Side-chain replacements in a minibinder against a bacterial superoxide dismutase

This site on a bacterial superoxide dismutase posed a problem of mixed chemistry. Exposed aliphatic side chains on its helices lay beside charged residues and loop backbone, so a binder had to cover nonpolar surface without leaving polar groups buried and unpaired. All structures and outcomes here were computed, and no affinity was measured.

The target sequence was: MLAVLALAIATPKTFAHCQVPCGIYGDDQRFAAMLEDVKTIRKATTQINLLAKDGSNANQLVRWVLTKEQHADKISETIHYYFLAQRIKEANPKYTQLLVAAHRIIVAAMKTKQAADPASVEVLQQRVVEFQKLYHEATAHKH

The starting binder, a 77-residue helical design, was: GEEEEEEEERAYQEYKEELIELALEMGPDVFPNMKRRMKERGEYSEEALQRRKRSFKEQVRRSVAEELAAQRARQAQ

Predicted structure:
């Protein structure tokens, strides 16, 4: 008998649902996506500041402002609907710490929306990295 | 119903106006830089500056409306 977990991950049927999604794999994809969103927010923030000094291209200014809004919202949606709703378990010994760290990301993302401030983007990145580290510690098997 | 649809439209229009205001505030140097460039090209008058400010603000409003409409169209697919 092959290990059921290995077969579920390998999915032997092409139309079959993935029977046992790897939580650690899904978690890491979400962290990578949030860090990519931070990179996009940083780029948008830089472009907004350059375009404001140039003063000649309203269309591009607006596109970068909306891009910044959208990607900050994507981070908040990932925290709300994936981590808070599905992954942070009440039984986890670090439950309260995880909630605080997750909420700090939501607050930091909101602050990047309110101004084209490079410092606010660096705080957001720090909050994501801090949450990622805590989350991995909180979900790792003990030694 | 009709009441819920009217409230959703009002919320959308408020959000659009907030984004327009945000975009104008994100560029605090735009109007000082606009004035400086006009003076450098010998094109400055207060009337001309005000025309360009209005045109820029109208371009921002139009661009926000277009981007939001495009976003809604993509989400509806």
């Amino acid at each position: 008998m092959l290990a059921v977990l290995a077969l579920a991950i390998a999915t032997p049927k092409t139309f079959a649902h993935c029977q046992v999604p790897c939580g650690i794999y899904g978690d890491d994809q979400r962290f990578a996506a949030m860090l990519e969103d931070v990179k996009t927010i940083r780029k948008a923030t830089t472009q907004i500041n350059l375009l404001a000094k140039d003063g000649s291209n309203a269309n591009q200014l607006v596109r970068w402002v909306l891009t910044k809004e959208q990607h900050a919202d994507k981070i908040s949606e990932t925290i709300h609907y994936y981590f808070l709703a599905q992954r942070i378990k009440e039984a986890n010994p670090k439950y309260t710490q995880l909630l605080v760290a997750a909420h700090r990301i939501i607050v930091a993302a909101m602050k990047t929306k309110q101004a084209a401030d490079p410092a606010s983007v660096e705080v957001l990145q720090q909050r994501v990295v801090e949450f990622q580290k805590l989350y991995h510690e909180a979900t790792a098997h003990k030694h | 119903g009709e009441e819920e649809e009217e409230e959703e439209e009002r919320a959308y229009q408020e959000y659009k106006e907030e984004l327009i205001e945000l975009a104008l505030e994100m560029g605090p140097d735009v109007f000082p830089n606009m004035k400086r460039r006009m003076k450098e090209r010998g094109e400055y008058s207060e009337e001309a500056l005000q025309r360009r400010k209005r045109s820029f603000k109208e371009q921002v409003r139009r661009s926000v409306a277009e981007e939001l409409a495009a976003q809604r169209a993509r989400q509806a697919q």

Each variant was made from the running best and compared with it. All replacements were in the binder.

The first variant was L22Y/A23V/D29N/F56Y. L22 had rested on the target's E69 and Q114, and F56 on its A58, while A23 grazed its L61, V62 and V65 and D29 its A52. Predicted affinity was essentially unchanged, and the variant was set aside. The binder shifted, with Y22 hydrogen-bonding to the backbone of target A116 and V23 fitting against the aliphatic patch. Binder M26, however, left target V65 and A115, so gains and losses may have cancelled.

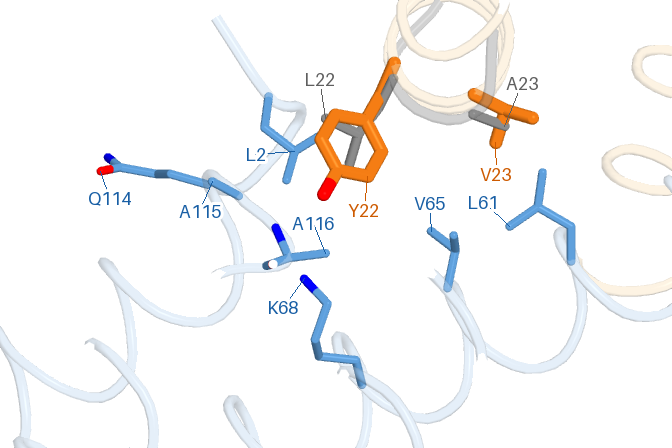
L22Y/A23V near target L61, V65, Q114 and A116, with old side chains gray, new ones orange and target residues blue. Here and below, any dashes link polar atoms that lie close in one sampled model; the text follows the consensus of the predictions, so the two can differ.

R37N replaced an arginine in the second helix that formed a salt bridge with target D54 and a hydrogen bond to its backbone. The predicted loss was large. N37 only brushed target K53 and D54, probably because a short, neutral amide could not supply the reach or charge that the starting pose used.

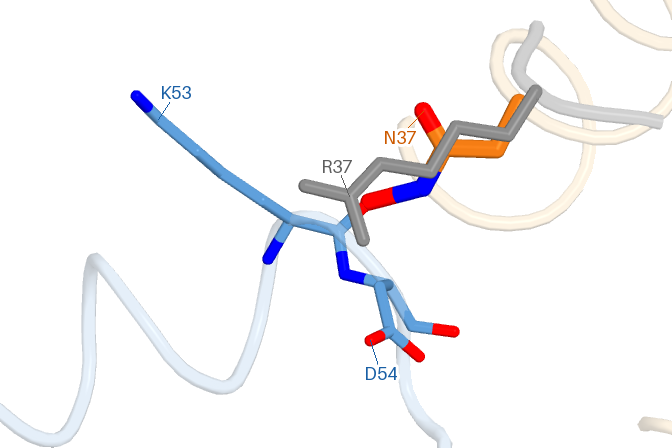
R37N beside target K53 and D54.

In A23S/D29N/Q59E/V64I, only V64 had been in close contact, with target V62; A23 and D29 touched lightly, as did Q59 at target A58 and N59. The variant scored below the running best. The new residues kept similar contacts, but binder R37 lost its hydrogen bond to the target's D54 backbone. A serine hydroxyl facing aliphatic residues may also have been costly, although no replacement was isolated.

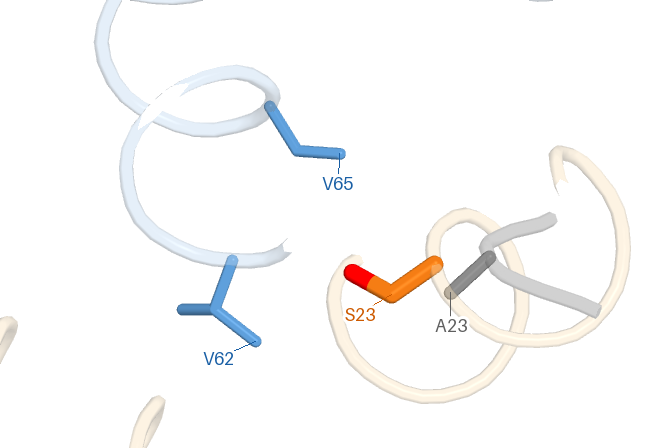
A23S beside target V62 and V65.

L19Q/N33G/S63T/E67D altered residues across all three helices. L19 had lain against target L66 and E69, N33 had bonded to the backbone of target K53, S63 had met target N59 and V62, and E67 had paired with target R63 beside L66. Predicted affinity decreased sharply. No reliable binding arrangement emerged, leaving the responsible replacement unknown.

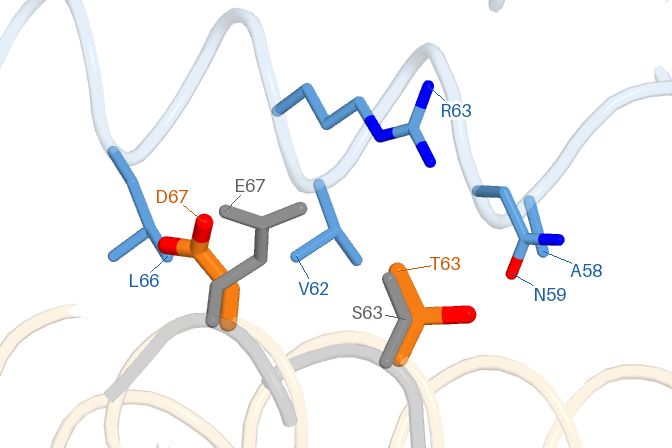
S63T/E67D near target N59, V62, R63 and L66.

L22R/Q59F/V60I/E67V changed the leucine against target E69 and Q114, the peripheral Q59, the valine on target V62 and the glutamate paired with target R63. It was expected to be a much weaker binder. The model could not place it with confidence, so there were no contacts from which to infer a cause.

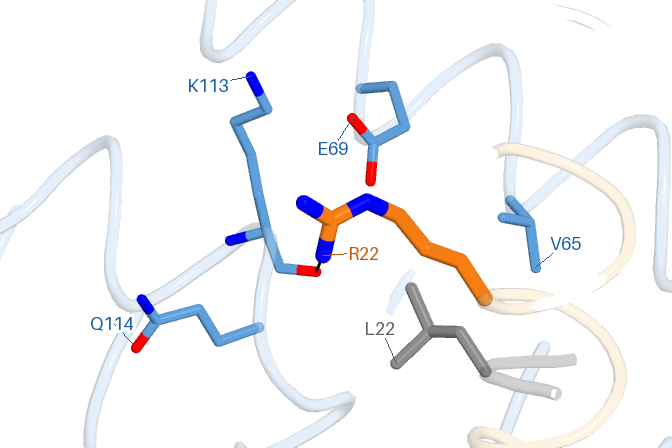
L22R near target V65, E69, K113 and Q114.

E67D alone shortened the third-helix acid that touched target R63 and L66. This was computed to be unfavorable. D67 kept the contact with L66 but lost the salt bridge, and binder A23 settled against target V65. Aspartate presumably carried its charge into the interface without reaching a partner.

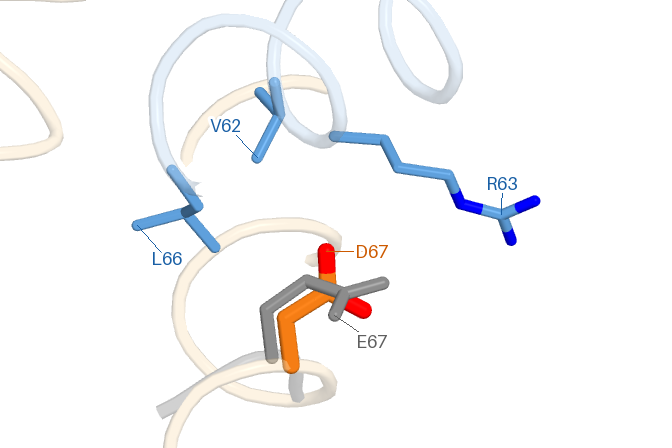
E67D beside target V62, R63 and L66.

G27K/R37N/V64M/Q71A involved the contacts of R37 with target D54 and V64 with target V62, along with G27 and Q71, which skimmed target A52 and Q70, respectively. The result was a large predicted loss. Its placement was uncertain, and R37N, already costly alone, may have been sufficient to explain the outcome.

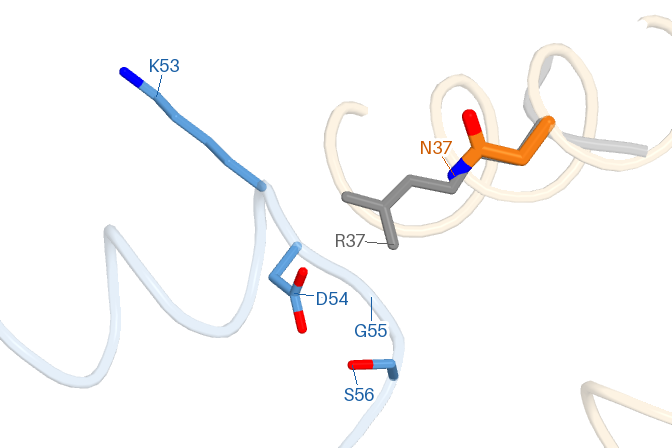
R37N near target K53, D54, G55 and S56.

L19F/G27H/R37L/S63D replaced the loop glycine near target A52 and the residues meeting target L66 and E69 (L19), D54 (R37), and N59 and V62 (S63). It scored far below the running best. No dependable complex was modelled. Leucine could not have kept the salt bridge to D54, but its share of the loss remained unknown.

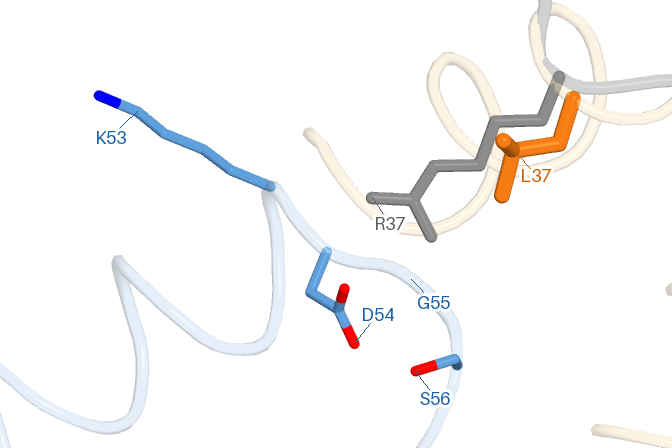
R37L near target K53, D54, G55 and S56.

L19V/A23V/D29E/E67T changed both residues on target L66, of which L19 also touched target E69 and E67 target R63, together with the lightly engaged A23 and D29. Predicted affinity increased, and this became the running best. V23 nestled against target L61, V62 and V65, V19 and T67 retained L66, and E29 stayed peripheral. The salt bridge to R63 disappeared, as did binder N33's bond to the target's K53 backbone and the packing of binder V30 and R37 on target G55 and D54, respectively. Fuller nonpolar coverage plausibly outweighed these losses, but V23 had also appeared in a neutral variant and could not be credited alone.

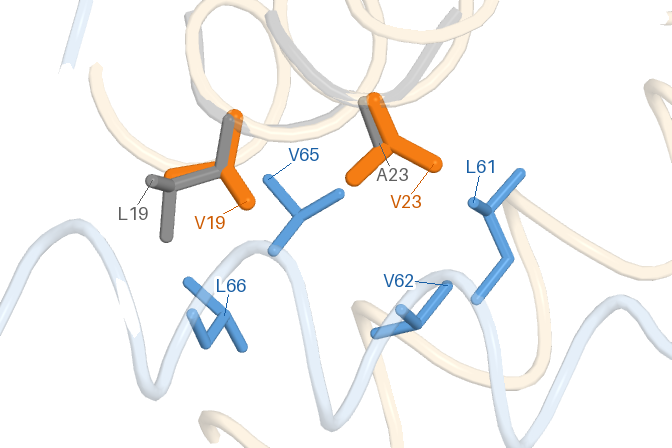
A23V/L19V beside target L61, V62, V65 and L66.

F56V exchanged a third-helix ring that now lay against target G55, A58 and L61. The replacement was computed to be strongly unfavorable. The binder had no well-defined position, suggesting that valine was too small to cover this surface.

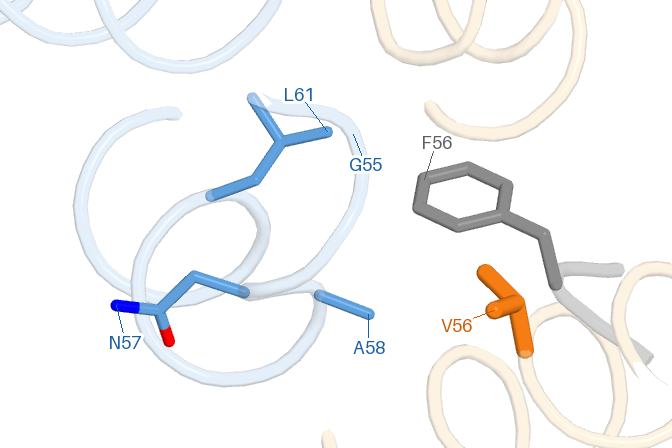
F56V near target G55, N57, A58 and L61.

M26N replaced a first-helix methionine touching target I48, V65, Q114, A115 and A116. It brought a predicted gain and was carried forward. N26 remained against V65 and A115 while hydrogen-bonding to target K68 and the backbone of target K113 and A116. An amide can both donate and accept hydrogen bonds, and it probably satisfied polar groups that methionine had merely covered.

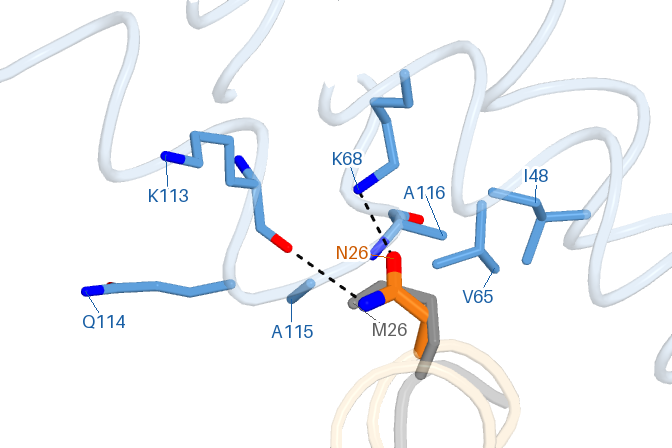
M26N among target I48, V65, K68, K113, A115 and A116.

V19S/N26Q/R37H/V60Y altered that asparagine, the valines on target L66 and V62, and R37, by then only glancing target K53 and D54. Predicted affinity fell steeply. No trustworthy pose was obtained. A longer amide and disturbed nonpolar packing were both possible causes, which this combination could not separate.

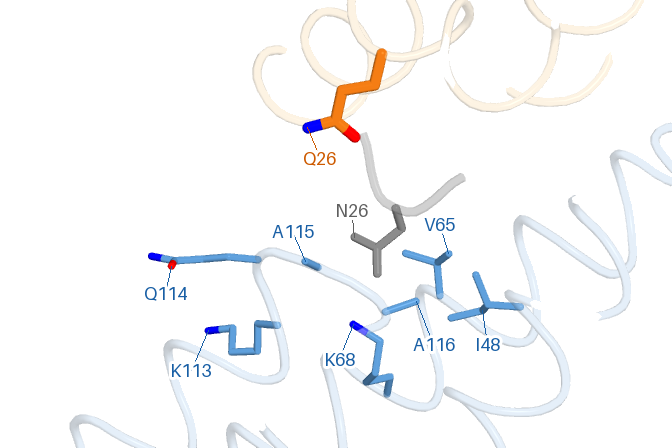
N26Q near target V65, K68, K113 and A116.

N26W changed only the residue bonded to target K68, K113 and A116. The variant was expected to bind much more weakly. W26 lay against target I48, V65, A115 and A116 without any of those hydrogen bonds, and a new bond from binder Q71 to target Q70 did not compensate. Polar complementarity appeared to matter more here than bulk.

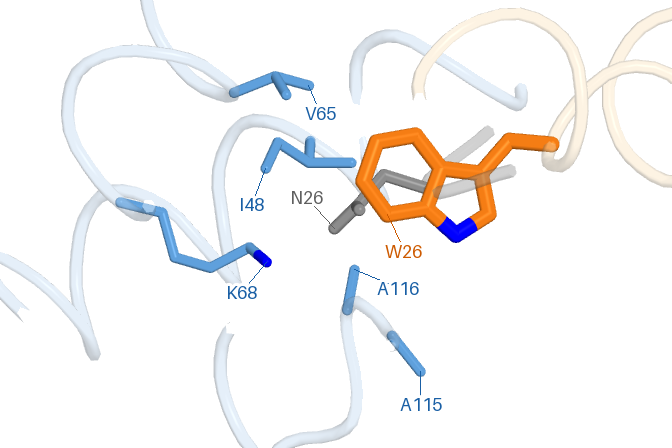
N26W among target I48, V65, K68, A115 and A116.

F56W enlarged the ring resting on target A58 and L61. It scored below the running best. W56 touched the same residues, so the contacts did not explain the loss; the larger indole may simply have fitted less well.

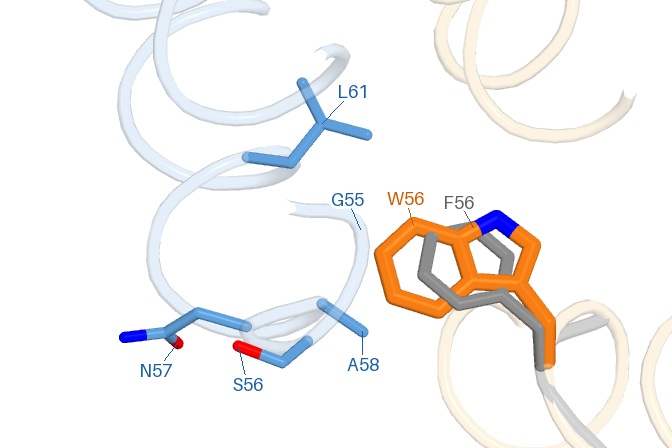
F56W near target G55, A58 and L61.

Q71E placed a charge on a third-helix residue that scarcely reached target Q70. The computed effect was negligible, and glutamine was retained. E71 was equally marginal, consistent with a position at the rim of the interface.

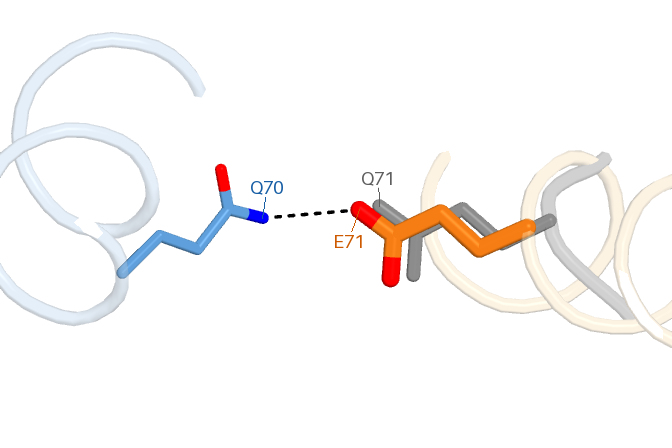
Q71E beside target Q70.

L22F replaced the leucine that now sat on target V65. A large decrease in affinity was predicted. F22 also reached target Q114 and A115, but the binder shifted, and N26 lost its contact with V65 and its bonds to target K68 and K113. New contacts from binder L68 and Q71 to target L66 and Q70 did not offset this. The ring probably displaced the asparagine, which would explain why tyrosine had been tolerated in a variant that still had M26.

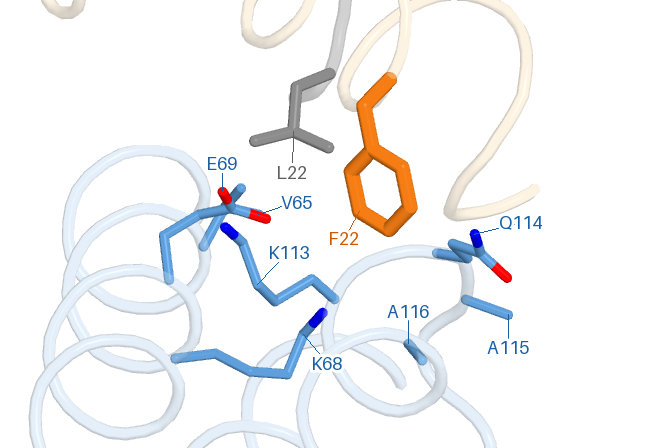
L22F near target V65, K68, K113, Q114 and A115.

The best design overall carried L19V/A23V/M26N/D29E/E67T and scored far above the start, with a confidently predicted interface.

Its sequence was: GEEEEEEEERAYQEYKEEVIELVLENGPEVFPNMKRRMKERGEYSEEALQRRKRSFKEQVRRSVAETLAAQRARQAQ

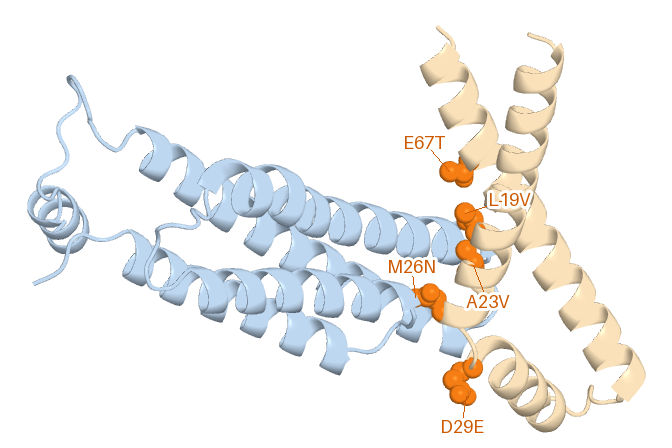
The final complex, with the target pale blue, the binder pale orange and side chains differing from the start as orange spheres.

The predictions favored compact, largely aliphatic coverage of the target's L61, V62, V65 and L66, supplied by binder V19, L22, V23, V60, V64 and T67, although most of these were not tested individually. The clearest preferences were for asparagine at binder position 26, bonding to target K68 and the K113 and A116 backbone, and for phenylalanine at position 56, over target A58 and L61. Binder V30 and N33 held the target's A52 and K53, and binder S63 bonded to target N59, whereas position 71 accepted either an amide or an acid. Shortening R37 or E67 alone was computed to be unfavorable in the starting design, yet the best design needed neither salt bridge. The predictions argued against tryptophan at position 26, valine or tryptophan at position 56, and a ring at position 22 when asparagine occupied position 26.